Side-chain substitutions in a minibinder against a bacterial Nudix hydrolase domain

The target was a bacterial Nudix hydrolase domain-containing protein, possibly represented by a single domain. Its site consisted mainly of helices and loops.

Target sequence: MSRSKELILLGQRIRALSQTGLVYSLSEYDTERYEELSRLSDEITALATGLKPDDVASGYRPAQEYVTPKVDIRAVVFNEKDEILLVREKMDGCWSLPGGWSDVGYSPKEVAAKEVKEETGLDVLPVRLLAVMDMSKHPHPAIPYYVYKFFILCELKGGSFTETFDILGKGFFRLEELPPLSLERVLPEQIQRMYAYYKHPGEDVYLD

Starting minibinder, 78 residues: SEEDEDYVARAAIIILLADRNGADGSQRGRSLRIQARAREVIRQMTDEAIERLKRVVYPQSESMKRLLDSLLRQVGRR

Predicted complex (target, then binder):
Amino acid sequence: MSRSKELILLGQRIRALSQTGLVYSLSEYDTERYEELSRLSDEITALATGLKPDDVASGYRPAQEYVTPKVDIRAVVFNEKDEILLVREKMDGCWSLPGGWSDVGYSPKEVAAKEVKEETGLDVLPVRLLAVMDMSKHPHPAIPYYVYKFFILCELKGGSFTETFDILGKGFFRLEELPPLSLERVLPEQIQRMYAYYKHPGEDVYLD
Amino acid sequence: SEEDEDYVARAAIIILLADRNGADGSQRGRSLRIQARAREVIRQMTDEAIERLKRVVYPQSESMKRLLDSLLRQVGRR
């Protein structure tokens, strides 16, 4: 992990602790401690970026609730030829598993099925959780959020490919011939692990 | 390389902060200073690192995508 990435992650952790502490603080003494920690997170990010701490601070708002990681849901769909369903994102022209941020009011299974339907037109039945991965523990590109990624196995049940304005392409791919991947969304080694779990289901979910 | 990863990590967060400050008209001057720092970092990046930066930034939002495209044009790397 690069030095700047390490500093940015530390700043994120300290900021999350300080912002959450400010939400629940019951005394001026504790409030002052959390405000100081927030300033320290700005200083750490400033060191990593070469920005002034005040320029960092102005890009963040006080939290109103306990700060948690974001949750990303990825649907894992294999066809009868053991090819994996991928979609080509308009934003970067690269391929990923169908999915996105979890929506409030939907379970992880519901999000997985919904994203497959919306992005491809296919109907799937979500059947099991294959993995929960801390994005920061894998060689993803650095992004400005701390993320847990959920990989949910879905059985293909029907439907047909439909056009959507955000998706440039969709299809089933052999694991040996994967197209260029959107690396902040999925890594080749993650696809290989999901295939192994699909072919040899165990009792355990992969956890970091 | 580790150096490329370091530049990508720095550039991505700088662009986010420029974008957030640019959304508020009272912070326009701050956004422009942060953009200047982003250009300094981009000028030092390899072509491979720039492609990785696009893959990190483009999916985040349309405003961040437009900002990165603008920065790349300004430094002649588009």
């Amino acid at each position: 992990m690069s030095r700047s990435k390490e500093l940015i992650l530390l700043g994120q952790r300290i900021r999350a602790l300080s912002q959450t502490g400010l939400v629940y603080s019951l005394s001026e003494y504790d409030t002052e401690r959390y405000e100081e920690l927030s300033r320290l997170s700005d200083e750490i990010t400033a060191l990593a970026t070469g920005l002034k701490p005040d320029d960092v601070a102005s890009g963040y708002r006080p939290a109103q609730e306990y700060v948690t990681p974001k949750v990303d849901i990825r649907a894992v769909v294999f066809n009868e030829k053991d090819e994996i369903l991928l979609v080509r994102e308009k934003m970067d022209g690269c391929w990923s598993l169908p999915g996105g941020w979890s929506d409030v009011g939907y379970s992880p299974k519901e999000v997985a099925a919904k994203e497959v339907k919306e992005e491809t037109g296919l109907d799937v039945l979500p059947v099991r959780l294959l993995a929960v991965m801390d994005m920061s523990k894998h060689p993803h590109p650095a992004i400005p959020y701390y993320v847990y990624k959920f990989f949910i196995l879905c059985e293909l049940k029907g439907g047909s490919f439909t056009e959507t304005f955000d998706i440039l392409g969709k299809g089933f791919f052999r694991l040996e011939e994967l197209p260029p991947l959107s690396l902040e969304r999925v890594l080749p080694e993650q696809i290989q692990r999901m295939y192994a779990y699909y072919k040899h289901p165990g009792e355990d979910v992969y956890l970091d | 390389s580790e150096e490329d990863e370091d530049y990508v990590a720095r550039a991505a967060i700088i662009i986010l902060l420029a974008d957030r400050n640019g959304a508020d008209g009272s912070q326009r001057g701050r956004s422009l200073r942060i953009q200047a720092r982003a250009r300094e970092v981009i000028r030092q990046m390899t072509d491979e690192a720039i492609e990785r930066l696009k893959r990190v930034v483009y999916p985040q939002s349309e405003s961040m995508k437009r900002l990165l495209d603008s920065l790349l044009r300004q430094v002649g790397r588009r």

The binder's first two helices lay against the target's N-terminal helix and its A48–Y60 stretch, while the third and fourth reached target loops. All structures and outcomes were computed from models of the complex rather than measured. Residues below belong to the binder unless assigned to the target.

1. D6R/E62L was predicted to be strongly deleterious relative to the start. D6, in helix 1, had hydrogen-bonded to the backbone and side chain of target S4, and E62, in helix 4, had rested against target M91. Arginine probably could not replace aspartate as an acceptor, but the variant could not be placed reliably, and neither substitution was isolated.

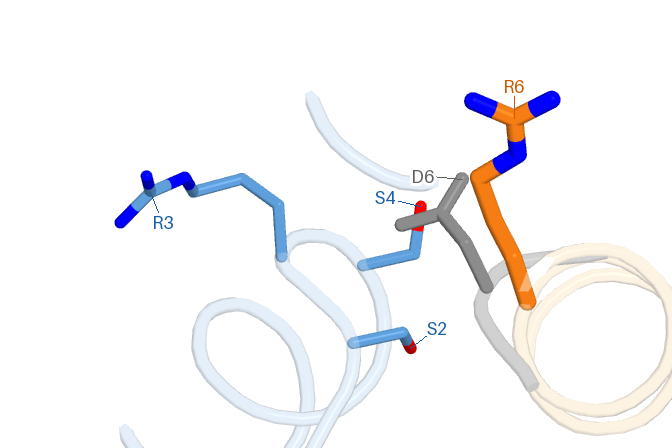
D6R beside target S2, R3 and S4, with the old side chain gray, the new one orange and target residues blue. These views use one predicted model apiece and draw its polar contacts as dashes; the text follows the consensus of the predictions, so the two can differ.

2. The calculation disfavored D24Q. This loop position, previously without a stable partner, gained a hydrogen bond to target R61. However, E2 left target S2 and P59 left target E184, losses that may have outweighed the new bond.

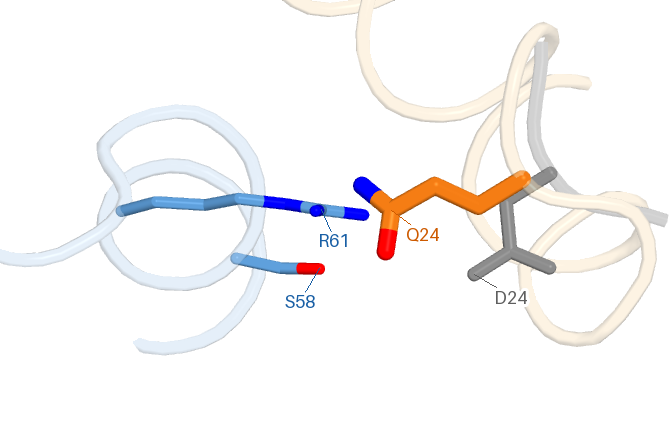
D24Q with target S58 and R61.

3. I13M/L16Y was predicted to be beneficial and became the running best. In helix 1, I13 had touched only target I8, whereas methionine also reached target T45 and T49, suggesting that a longer, flexible chain suited this surface. Tyrosine kept leucine's contact with target P144, and R10 shifted onto target T49. The gain could be assigned only to the pair.

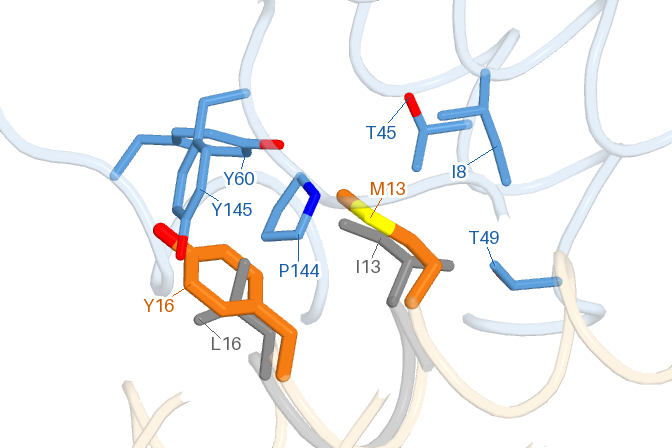
I13M/L16Y among target I8, T45, T49 and P144.

4. D6T/R10K was expected to hurt. Threonine lost aspartate's hydrogen bonds to target S4 and the backbone of target R3, while lysine only grazed the surface around target T49, where arginine had packed. A carboxylate suits the exposed backbone amides at the start of a helix, so its removal was a plausible cause.

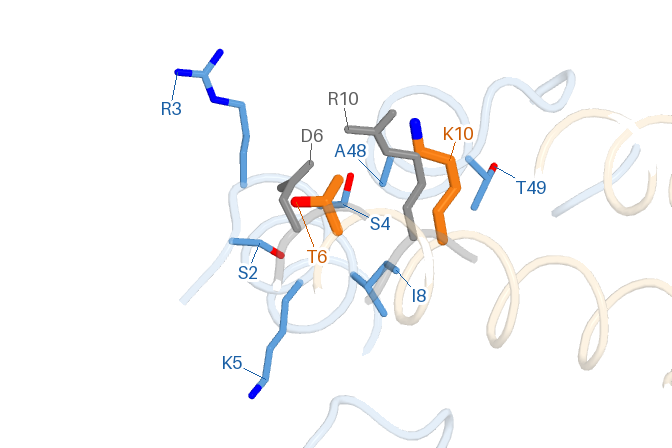
D6T/R10K near target S2, R3, S4 and T49.

5. For M13Q/Y16L, the predicted effect was strongly negative. Glutamine still met target I8 and T49 but no longer target T45, leucine stayed on target P144, and L17 lost target Y60. Placing an amide against nonpolar groups and removing the aromatic ring could both have contributed.

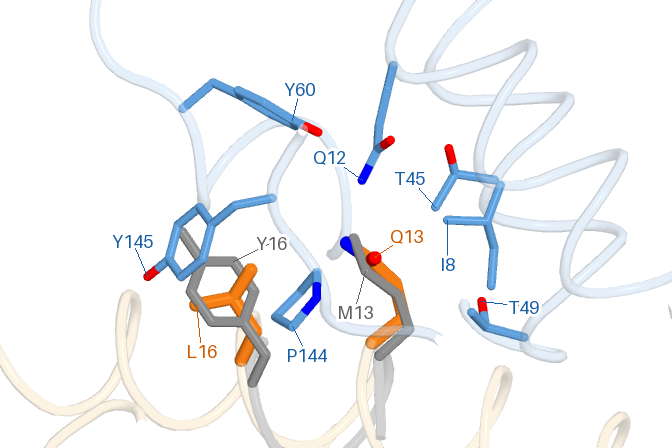
M13Q/Y16L with target I8, T45, T49, Y60 and P144.

6. R10Q/R52Q was favored by the calculation, and both substitutions were carried forward. Position 10 exchanged packing against target T49 for a hydrogen bond to target S4, a natural role for an amide. Position 52, in helix 3, had no persistent contact before or after, although the reduced positive charge may also have mattered.

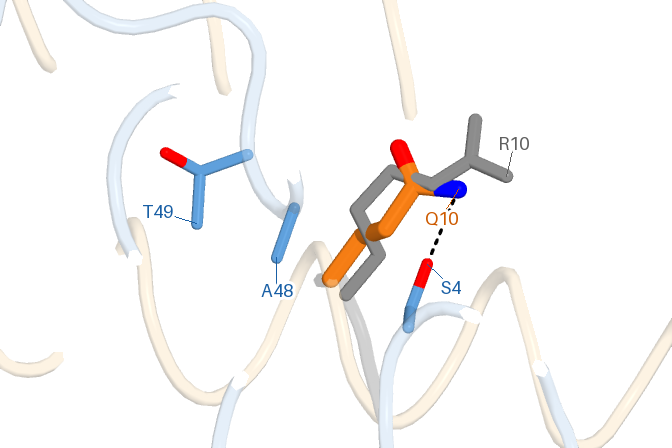
R10Q beside target S4, A48 and T49.

7. R28I was predicted to be deleterious. Neither side chain at this helix 2 position steadily engaged the target. L17 lost its contact with target Y60, but the contacts offered no direct explanation.

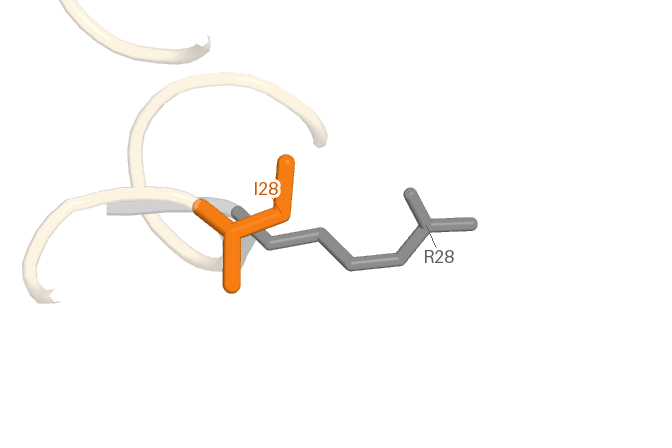
R28I, with no target residue near enough to draw.

8. The predicted effect of E2D/N21Q was negative. Position 2 remained at the fringe of the interface. Glutamine 21 preserved the hydrogen bond to target S58 but not asparagine's packing against it, and R30 lost its own bond to that serine. The extra methylene may have disturbed a closely fitted polar cluster.

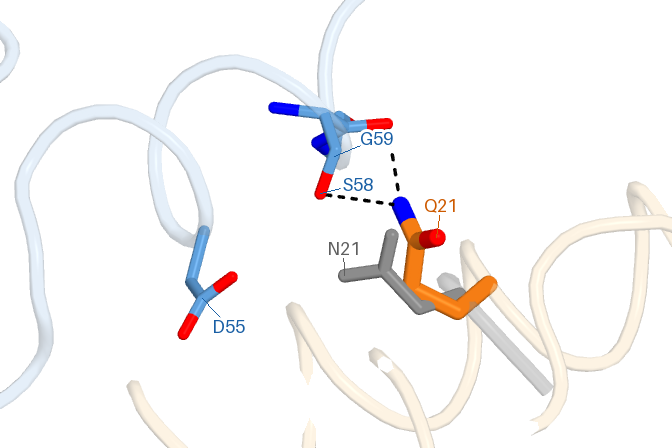
N21Q near target D55, S58 and G59.

9. R20Q/R37L was disfavored by the calculation. Packing survived, with Q20 against target G59 and L37 against target G50 and L51, but the arginines' hydrogen bonds to the backbone of target G59 and T49 disappeared. Q10 switched from target S4 to the backbone of target T49, apparently without making up for the long donors.

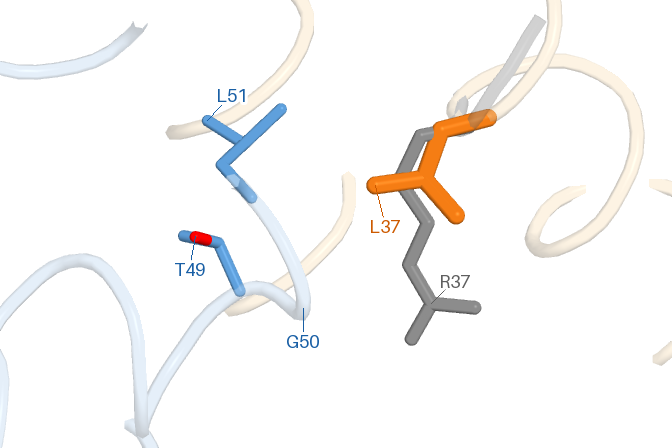
R37L against target T49, G50 and L51.

10. L17K was expected to hurt considerably. Leucine, in helix 1, had sat against target V56 and Y60. Lysine touched target L51 and V56 and bonded to the latter's backbone, but lost the tyrosine, while M13 and R20 also lost packing. Burying a charge in this hydrophobic patch probably cost more than the bond returned.

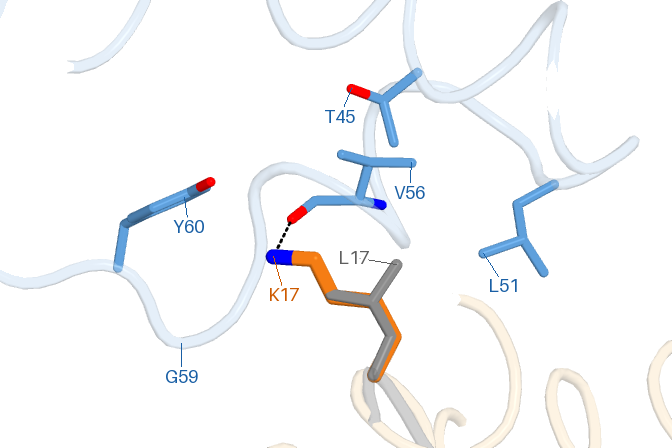
L17K among target L51, V56 and Y60.

11. M13I/Y16L, which restored the starting residues at both positions, was predicted to be strongly deleterious. Isoleucine gave up target T45 and joined leucine on target P144, while Y58 and P59 left target D92. This supported the methionine–tyrosine pair without separating their contributions.

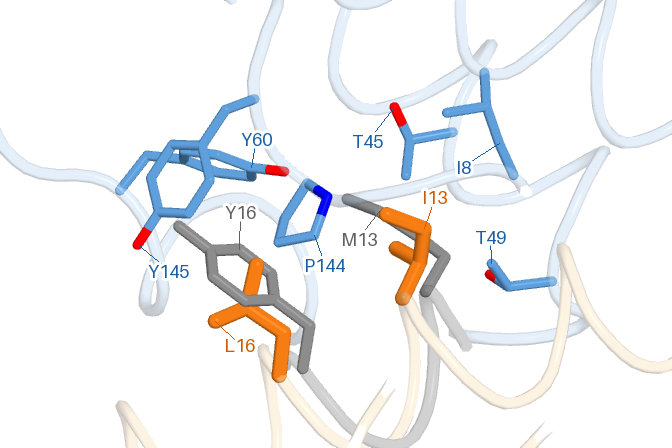
M13I/Y16L with target I8, T45, T49 and P144.

12. The calculation strongly disfavored M13F/R37Y. Phenylalanine kept methionine's partners and added target L51, yet L17 lost target V56 and Y60, as though crowded by the rigid ring. Tyrosine 37 remained on target L51 but lacked arginine's backbone bond to target T49 and its contact with target G50.

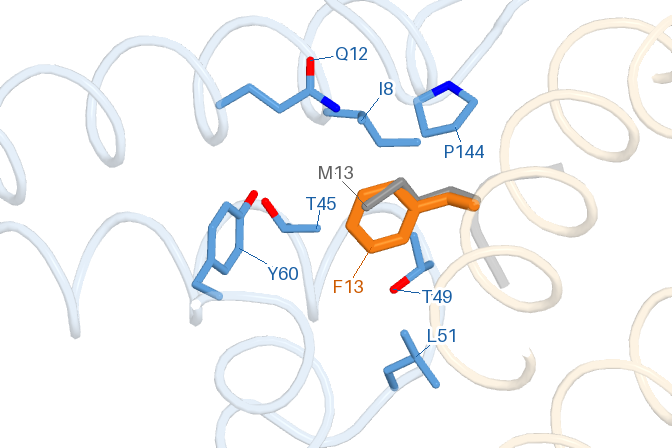
M13F among target I8, T45, T49 and L51.

13. R37Y/K65R had a negative predicted effect. Tyrosine covered target G50 and L51 without bonding to target T49, and Q10 again moved there from target S4. In helix 4, arginine only brushed target M91, whose backbone lysine had hydrogen-bonded. Either lost bond could have accounted for the decline.

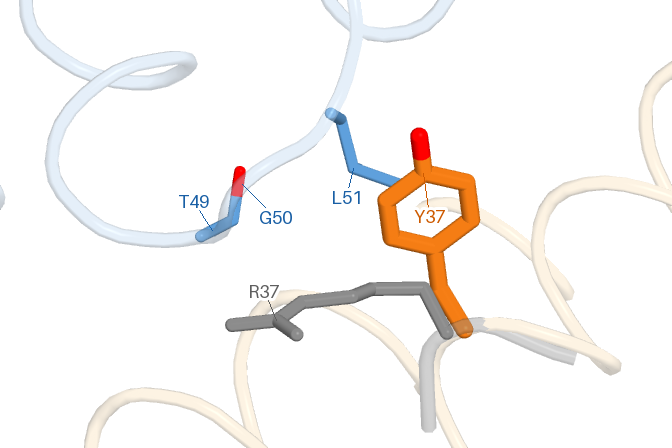
R37Y beside target T49, G50 and L51.

14. I14L/Q52H was predicted to be markedly deleterious. Leucine touched target T49 and L51 just as isoleucine had, and histidine added a contact with target P141. The contacts did not explain so large a decline; a need for β-branching at position 14 and a poor fit of histidine both remained possible.

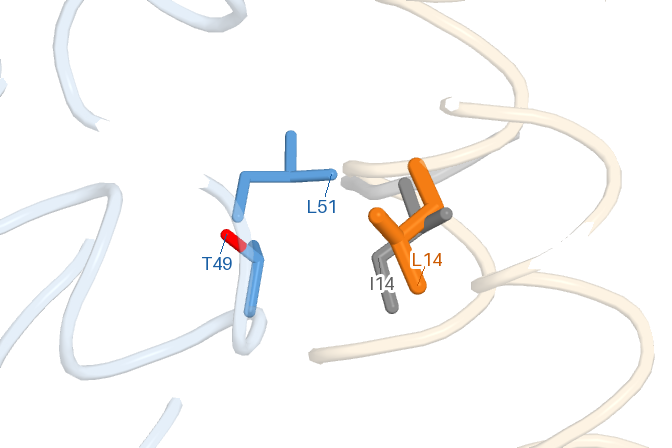
I14L against target T49 and L51.

15. A12Q was expected to help and joined the running best. Alanine, in helix 1, had scarcely reached target A142, whereas glutamine lay against target A142 and I143. Nearby, M13 gained target P144 and Y16 gained target Y145, although Q10 lost its bond to target S4. The longer side chain appeared to bridge a gap to this target loop.

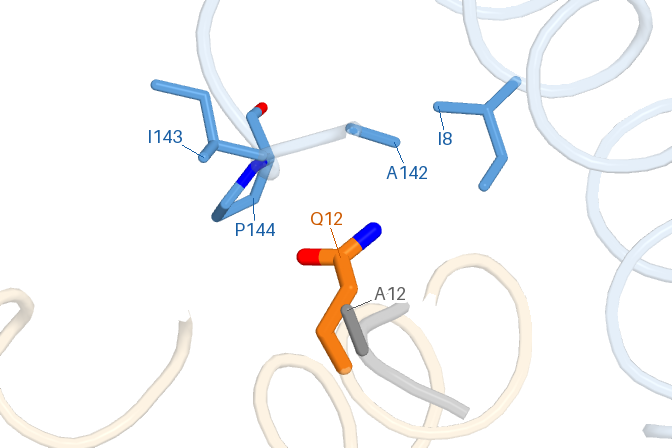
A12Q near target A142, I143 and P144.

16. D24Q, applied to the new running best, was predicted to be neutral and was not retained. Where aspartate had no lasting contact, glutamine now bonded to the backbone of target S58. As in variant 2, an added hydrogen bond brought no benefit, perhaps because it competed with water at the interface edge.

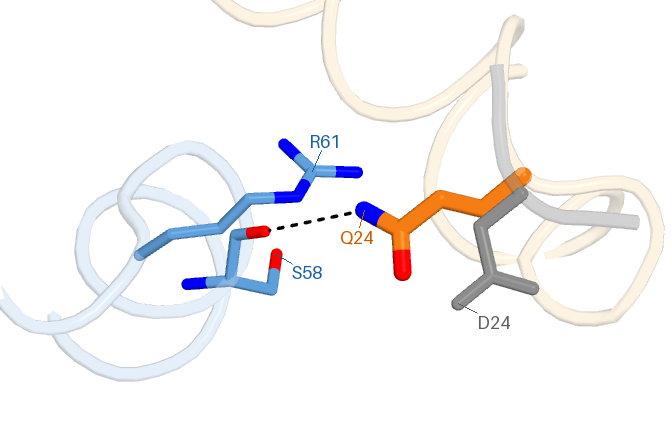
D24Q with target S58 and R61.

17. L17I left the prediction essentially unchanged, and leucine was kept. Isoleucine held target L51 and V56 but not target Y60, while N21 and R30 loosened around target S58. Set beside L17K, this suggested that hydrophobicity mattered more here than exact shape.

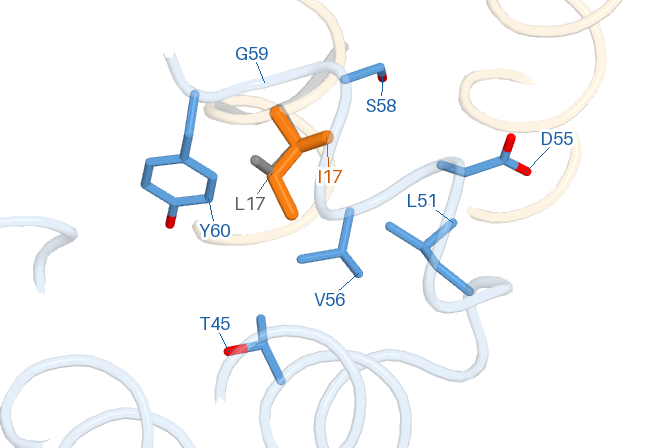
L17I among target L51, V56, S58 and Y60.

The best design overall was variant 15, which carried R10Q/A12Q/I13M/L16Y/R52Q and was strongly favored over the start by the calculation. Its interface was predicted with confidence.

Final sequence: SEEDEDYVAQAQMIIYLADRNGADGSQRGRSLRIQARAREVIRQMTDEAIEQLKRVVYPQSESMKRLLDSLLRQVGRR

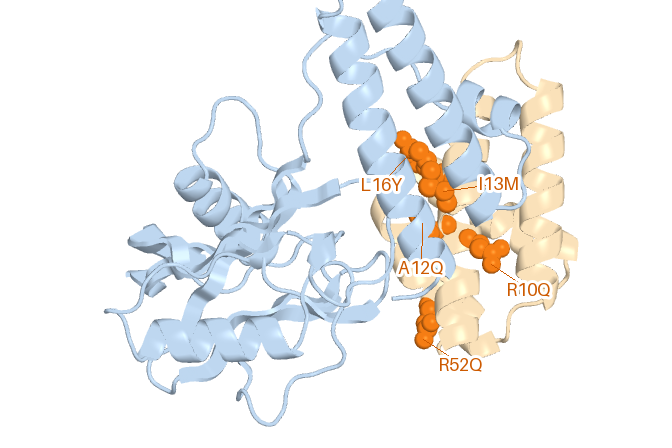
The final complex, with the target pale blue, the binder pale orange and side chains that differ from the start as orange spheres.

The predictions favored a hydrophobic face on helix 1: flexible methionine at 13 against target I8, T45 and T49, paired with tyrosine at 16 against target Y60, P144 and Y145; isoleucine at 14 against target T49 and L51; and leucine or isoleucine at 17 against target L51 and V56. Glutamine at 12, reaching target A142 and I143, was the only benefit isolated by a single substitution, while glutamines at 10 and 52 were favored together.

Around that face, the favored designs kept polar groups matched to the target's backbone and serines: D6 at target R3 and S4, R20 at target G59, N21 at target S58 and R37 at target T49, with R30 and R33 forming salt bridges to target D55. The calculation argued against lysine at 17 and isoleucine at 28 and, less directly because the substitutions were paired, against an amide or aromatic ring at 13, leucine at 14 or 16, and the replacements tried for D6, R20, N21 and R37. New contacts seldom improved the prediction when they came at the expense of these.